The binder covered a surface of strands, loops and short helices, where arginines lie among aromatic and aliphatic side chains, on the 8-oxo-dGTP pyrophosphatase MutT, a NUDIX enzyme from Acetobacteraceae.

Target sequence: MPDGMMLGGGTPAGELRRQCAAVPLLGAAGDLRVVLVTSRETRRWVVPKGWVEPGEAPHVSAAREAFEEAGLEGEAEADPLGIYAYDKRKANGVLLPCEVLVFRYRVNRLLSEWPERHQRERRLFRPEAAAALVLEPDLARLLRSLATG

Starting minibinder, 75 residues: MDEKVFEELKEIVENIKDPDEIFSKVFKRLEEVGLFYGKGLSEDGKKLKLVVVDKEEKVHFFDDFEEMLKFLKNL

Structure prediction before any mutation:
Amino acid sequence: MPDGMMLGGGTPAGELRRQCAAVPLLGAAGDLRVVLVTSRETRRWVVPKGWVEPGEAPHVSAAREAFEEAGLEGEAEADPLGIYAYDKRKANGVLLPCEVLVFRYRVNRLLSEWPERHQRERRLFRPEAAAALVLEPDLARLLRSLATG
Amino acid sequence: MDEKVFEELKEIVENIKDPDEIFSKVFKRLEEVGLFYGKGLSEDGKKLKLVVVDKEEKVHFFDDFEEMLKFLKNL
Repeated sequence: MPDGMMLGGGTPAGELRRQCAAVPLLGAAGDLRVVLVTSRETRRWVVPKGWVEPGEAPHVSAAREAFEEAGLEGEAEADPLGIYAYDKRKANGVLLPCEVLVFRYRVNRLLSEWPERHQRERRLFRPEAAAALVLEPDLARLLRSLATG
Repeated sequence: MDEKVFEELKEIVENIKDPDEIFSKVFKRLEEVGLFYGKGLSEDGKKLKLVVVDKEEKVHFFDDFEEMLKFLKNL
């Protein structure tokens, strides 16, 4: 029970919380650009990602993360593009396996001011370049699939 | 590449011991000249590589900083 086991000693088994991500896209098919941001701690290129808020559809949470982390206005598609996994390091050092539901996000506007503007770089890359810059293998594969579509 | 920028990158790589500090300074310096730097995986997903995306959006992979610096010098 990954979500319940991460809690400090003696904590009851908790509920599983899902993560979601937006793959923000600009442009027409065949000439797409992907928006990436840098992570705050390790300065790696990532997509906007966060926990699904209780009572909220996962693609809605992904759209909120796109705004908060990457300063994007737009629309997340409800059908997932795919899933990727990673191990989240918890405060106690234990690795928690996480699944991240990934949604296409159509960018309508790049904002000049947003909540995490000063904590992250934001850049646009062709899908092939974005795939080369992310560390998660399944995310890289999802990003590469956009180059052919 | 501007000779001054290249010498600064070389000094960062050669004189700083903390790998996170090297990464952060290289990242910033390359961004200032329109190059995007990061760490990524090889196509088979098994090896960590240094990555530079150039101004023409071409992706370049390197095994270490020595290889990367040789490329940048001639860019």

All structures and binding outcomes here are predictions, unsupported by any experimental measurement. In each trial, replacements were made in the parent, the best binder up to that point.

## Trial 1: Glu31Phe

The predicted interaction with the target benefited greatly from Glu31Phe. In the binder's second helix, glutamate had formed a salt bridge with target Arg123 but lay close to the like charge of Glu121. Phenylalanine packed against both and against target Trp45, probably trading repulsion for nonpolar contact. This variant became the parent.

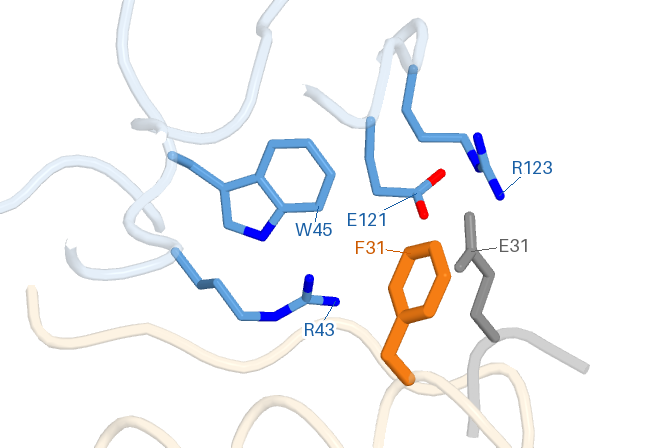
Glu31Phe beside target Arg43, Trp45, Glu121 and Arg123, with the old side chain gray, the new one orange and target residues blue. These views use one predicted model apiece and draw its polar contacts as dashes; some don't hold up in repeat predictions, and the text doesn't count them.

## Trial 2: Leu41Phe and Val53Asp

For Leu41Phe with Val53Asp, predicted binding was far lower. Leu41, in the binder's first strand, had rested on target Pro137, Ala140 and Arg141, and Val53, in the second, on Ala129 and Leu133. The variant could not be placed reliably and was dropped. A charge on a nonpolar patch may have been costly, but the larger ring could also have contributed.

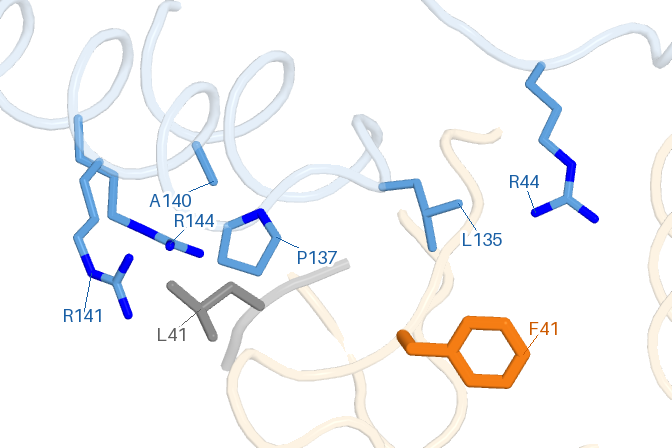
Leu41Phe superimposed on the parent's pose, near target Pro137, Ala140, Arg141 and Arg144.

## Trial 3: Phe36Ser and Gly40Gln

The net result of Phe36Ser with Gly40Gln was improved predicted binding, and both first-strand replacements were carried forward. Serine gave up the ring's contact with target Trp45, but hydrogen-bonded to Arg123 and lay against Phe125 and Leu133. Where glycine had only grazed the target, glutamine bonded to the backbone of Ala131, Ala132 and Val134. The binder's backbone also gained bonds from Leu35 to target Arg123 and from Leu41 to target Leu135. A closer fit of the strand seemed likely, although this trial could not apportion credit.

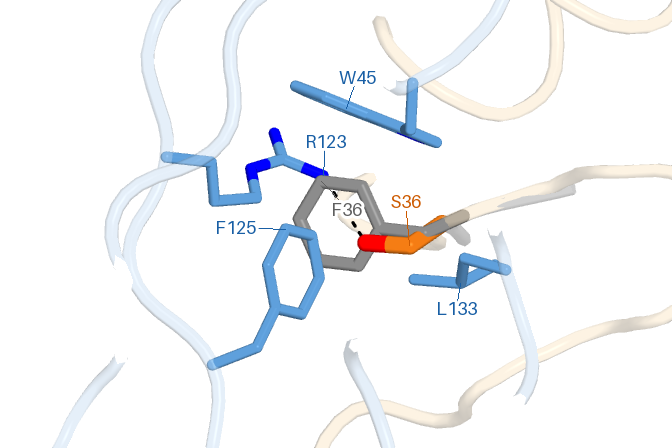
Phe36Ser among target Trp45, Arg123, Phe125 and Leu133.

## Trial 4: Tyr37Phe

The modelled interaction was essentially unaffected by Tyr37Phe, and the parent was retained. Either residue bonded to target Trp45 through its own backbone, which probably explains why the hydroxyl was dispensable.

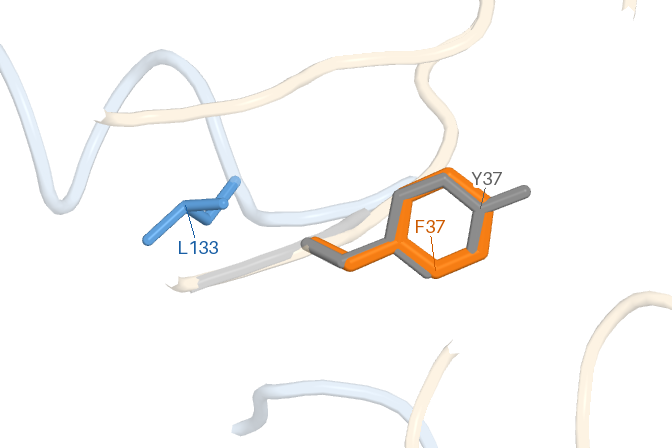
Tyr37Phe near target Leu133.

## Trial 5: Phe27Ile and Lys39Leu

For Phe27Ile with Lys39Leu, computed binding was lower, and neither was kept. Phe27, in the second helix, had covered target Thr38, Arg43 and Trp45, whereas isoleucine no longer reached Thr38. Leucine at binder position 39 only brushed target Leu135, against which lysine had packed. Either loss might have been responsible.

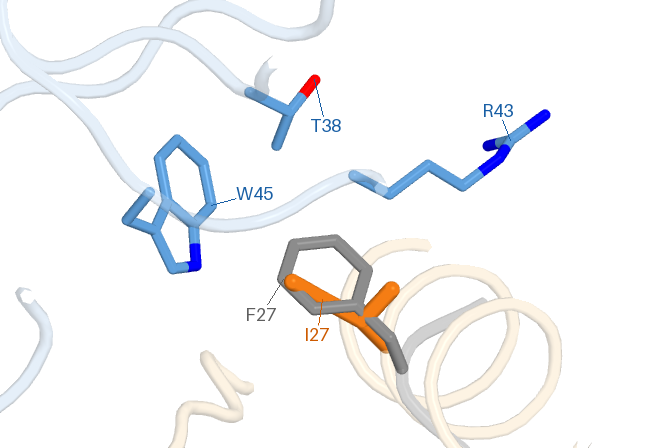
Phe27Ile with target Thr38, Arg43 and Trp45.

## Trial 6: Met68Ala

On balance, Met68Ala left predicted binding about the same and was not adopted. Neither side chain at this third-helix position made lasting contact with the target.

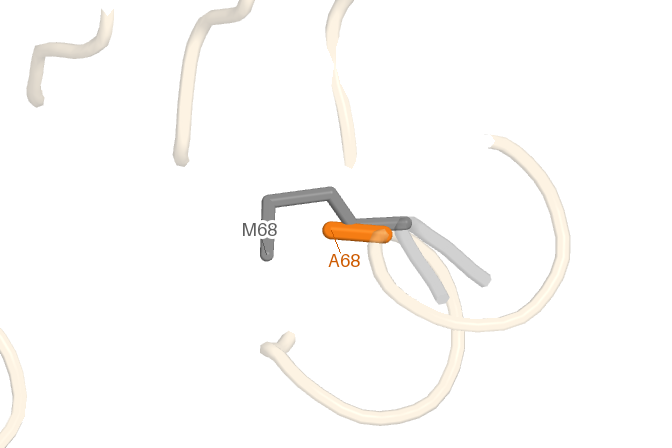
Met68Ala, with no target residue near enough to draw.

## Trial 7: Leu41Ala and Glu43Asp

The computed interaction was little affected by Leu41Ala with Glu43Asp, so the parent stood. Alanine lost leucine's packing against target Leu135 but preserved the hydrogen bond between their backbones. In the adjoining binder loop, aspartate maintained the salt bridge to target Arg141 and no longer lay close to the like charge of Asp138. The effects may each have been small, or may have cancelled.

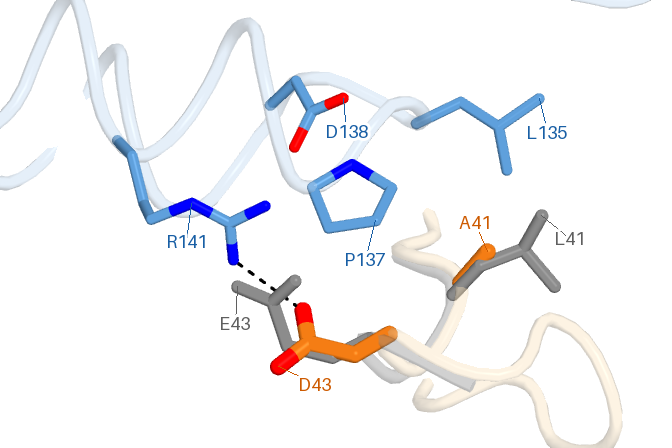
Leu41Ala and Glu43Asp beside target Leu135, Pro137, Asp138 and Arg141.

## Trial 8: Gly34Trp and Ser36Val

For Gly34Trp with Ser36Val, predicted binding fell, and the pair was discarded. The loop glycine had skimmed target Arg123, and tryptophan found no stable partner. Valine packed against target Trp45, Phe125 and Leu133, but the hydrogen bonds to Arg123 from binder Ser36 and Leu35 both disappeared. Their loss was a plausible cause, as was reduced loop flexibility without glycine.

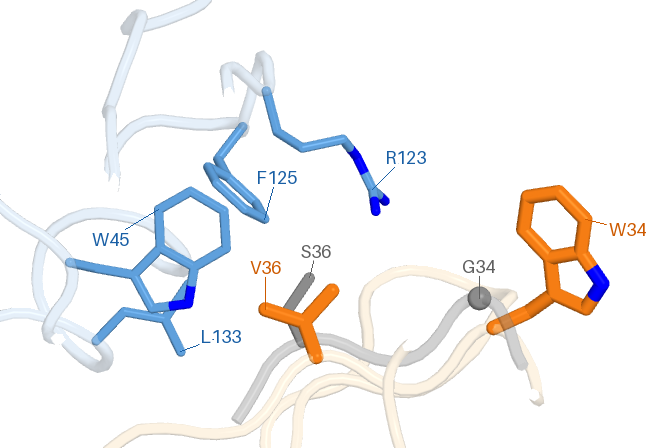
Ser36Val and Gly34Trp with target Trp45, Arg123, Phe125 and Leu133.

## Trial 9: Tyr37Phe and Gln40Gly

Taken together, Tyr37Phe and Gln40Gly left predicted binding roughly unchanged, and the parent remained. Position 37 kept its backbone bond to target Trp45. Glycine lost glutamine's bonds to target Ala131, Ala132 and Val134, and binder Leu41 lost its bond to target Leu135. Since Tyr37Phe alone had been neutral, glutamine appeared to add little, pointing to Phe36Ser as the likelier source of the gain in trial 3.

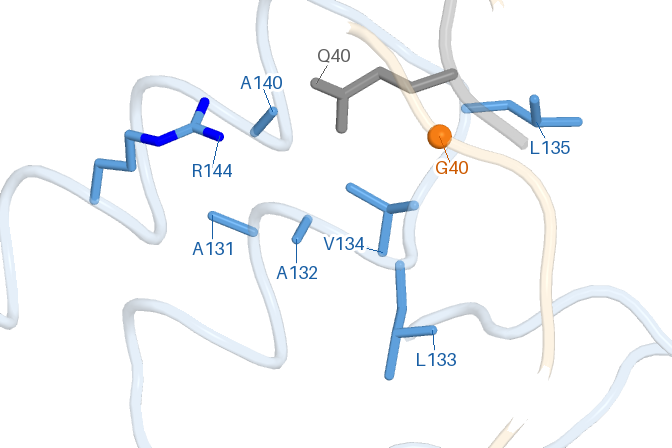
Gln40Gly near target Ala131, Ala132, Val134 and Leu135.

## Trial 10: Gln40Phe and Val59Tyr

The predicted interaction suffered severely with Gln40Phe and Val59Tyr, which were set aside. Phenylalanine lay against target Leu135 without glutamine's hydrogen bonds. In the third strand, Val59 had contacted target Ala129 and Ala132, whereas tyrosine met Glu128 and Ala132. Binder Glu57 also lost its salt bridge to target Arg126. One or both rings may have been too bulky for the sheet to sit closely on the target helix.

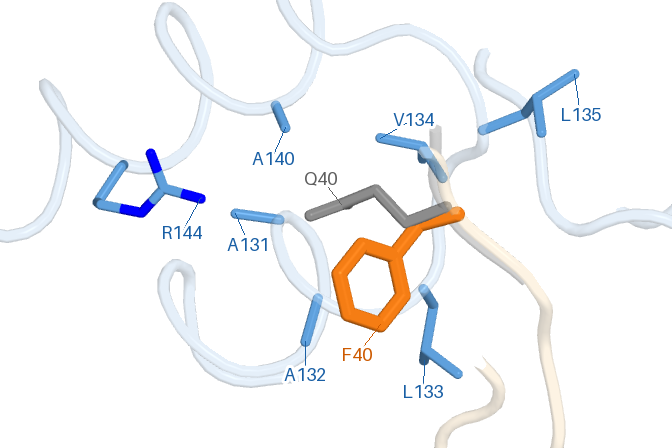
Gln40Phe beside target Ala131, Ala132, Val134 and Leu135.

## Trial 11: Ser24Val

For Ser24Val, modelled binding held steady. Serine, in the second helix, had scarcely reached target Arg43, while valine packed against Thr42 and Arg43. The added contact brought no evident advantage, and the parent was kept.

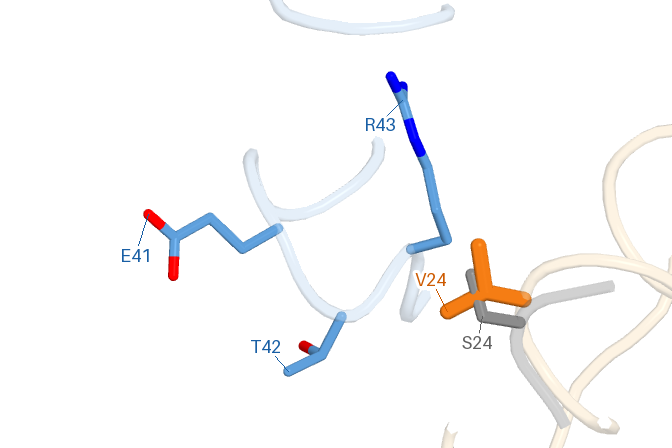
Ser24Val near target Glu41, Thr42 and Arg43.

## Trial 12: Lys39Leu

The net result of Lys39Leu alone was no appreciable change in predicted binding, and it was not retained. Packing against target Leu135 again gave way to glancing contact. Because this was tolerated, the decline in trial 5 was most likely due to Phe27Ile.

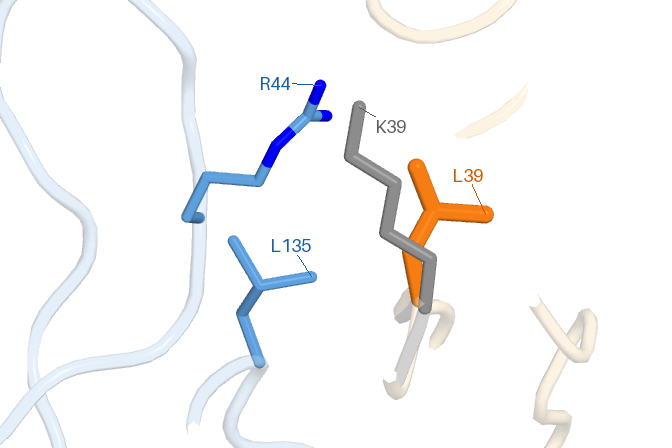
Lys39Leu with target Arg44 and Leu135.

## Trial 13: Glu57Lys

The computed interaction suffered greatly from Glu57Lys, and the parent stood. This third-strand glutamate had held target Arg126 through a salt bridge, packing and a hydrogen bond from its backbone. No dependable arrangement emerged for the variant, but charge reversal presumably turned attraction into repulsion.

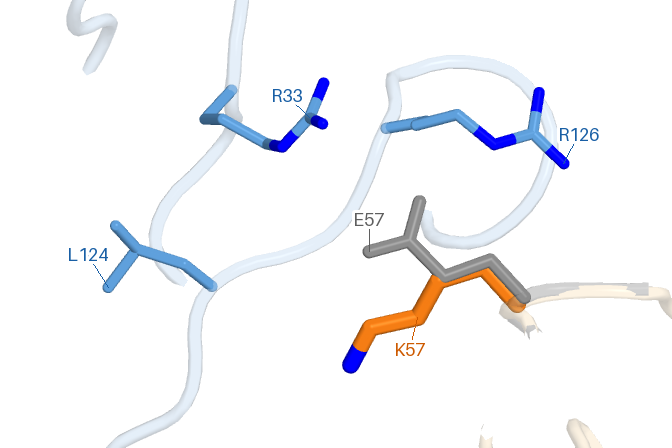
Glu57Lys overlaid on the parent's pose, beside target Arg33, Leu124 and Arg126.

## Trial 14: Phe61Tyr

For Phe61Tyr, predicted binding stayed about level, and phenylalanine was kept. The third-strand ring had rested on target Ala132, which tyrosine hardly met. Binder Val51 and Val59 also lost contact with target Leu133 and Ala129, respectively, suggesting that some loosening here was tolerable.

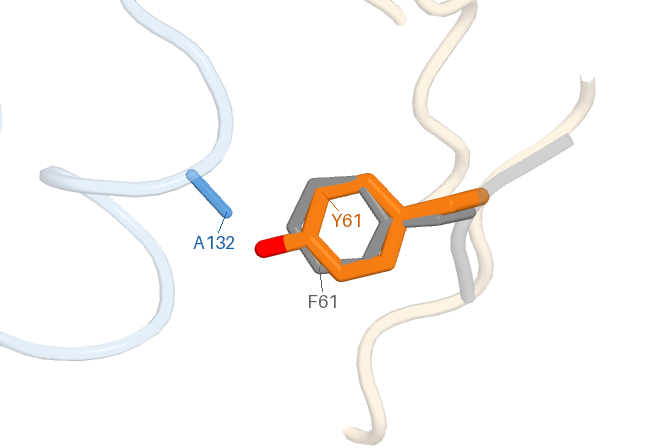
Phe61Tyr beside target Ala132.

## Trial 15: Gln40Tyr and Leu41Tyr

The overall effect of Gln40Tyr with Leu41Tyr was much poorer predicted binding, and both were rejected. The tyrosines still packed against target Ala132 and Leu135, respectively, but the hydrogen bonds from both positions to the target backbone were gone. Those bonds had been lost without penalty in trial 9, so crowding by one or both rings was the likelier explanation.

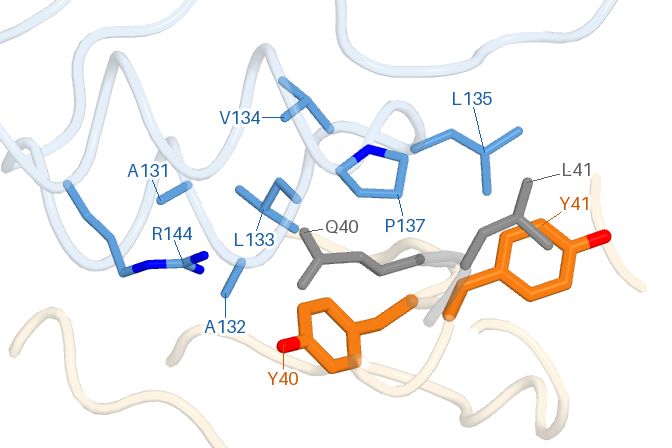
Gln40Tyr and Leu41Tyr near target Ala132, Val134, Leu135 and Pro137.

## Trial 16: Val51Phe

The modelled interaction deteriorated sharply with Val51Phe, which was not kept. Valine, in the second strand, had fitted against target Ala132 and Leu133. The variant's position on the target was too uncertain to assign contacts, but the space probably could not accommodate a ring.

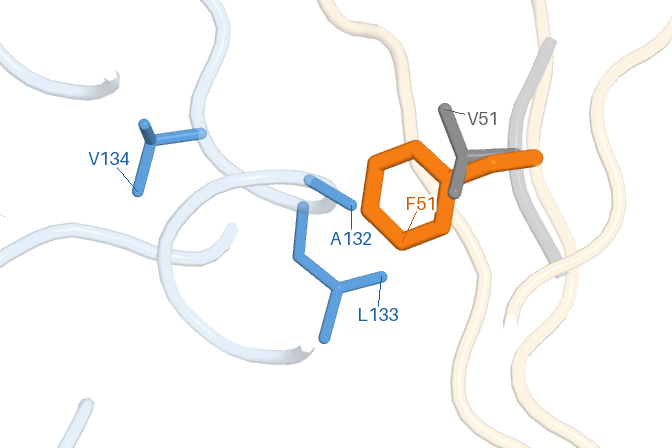
Val51Phe placed on the parent's pose, with target Ala132, Leu133 and Val134.

## Trial 17: Lys28Asp

For Lys28Asp, computed binding was steady, leaving the parent in place. Lysine, in the second helix, had made only marginal contact with target Arg43, whereas aspartate formed a salt bridge to it. Binder Tyr37 meanwhile lost its backbone bond to target Trp45. These changes may have offset each other, or the bridge may have been worth little.

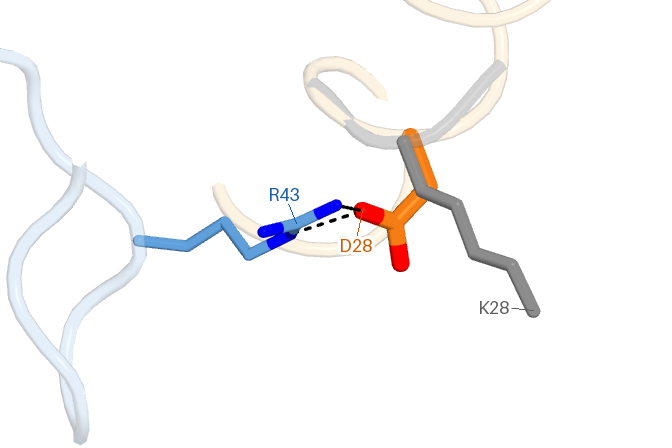
Lys28Asp beside target Arg43.

## The best design and the target's preferences

The best design came from trial 3 and carried Glu31Phe, Phe36Ser and Gly40Gln. It was predicted to bind far better than the starting design, with a confidently modelled interface.

Final sequence: MDEKVFEELKEIVENIKDPDEIFSKVFKRLFEVGLSYGKQLSEDGKKLKLVVVDKEEKVHFFDDFEEMLKFLKNL

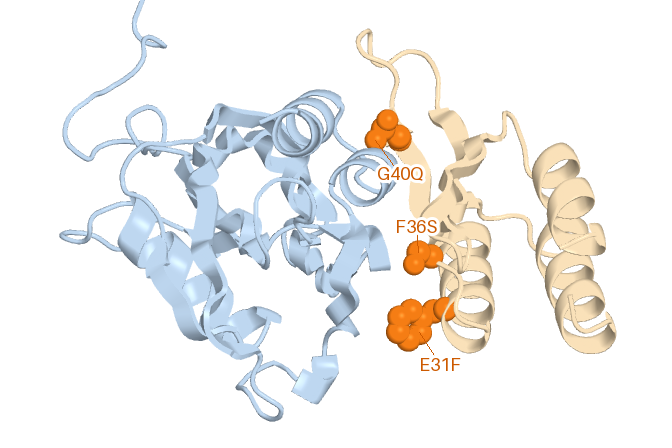
The final complex, with the target pale blue, the binder pale orange and the side chains of Glu31Phe, Phe36Ser and Gly40Gln as orange spheres.

The predictions favored aromatic side chains where the binder's second helix met target Trp45: phenylalanine at position 31 and probably also at 27. At binder position 36 they appeared to prefer a small serine able to hydrogen-bond to target Arg123, and at 57 a glutamate facing target Arg126. Compact nonpolar valines at binder positions 51, 53 and 59 suited the target patch of Ala129, Ala132 and Leu133. Binder positions 24, 28, 37, 39, 61 and 68 tolerated the replacements tried, without benefit.

The predictions argued most directly against glutamate at binder position 31, lysine at 57 and a bulky ring at 51. Variants with aromatic residues at 34, 40, 41 or 59, valine at 36 or aspartate at 53 were also disfavored, although each of these was tested only alongside another replacement.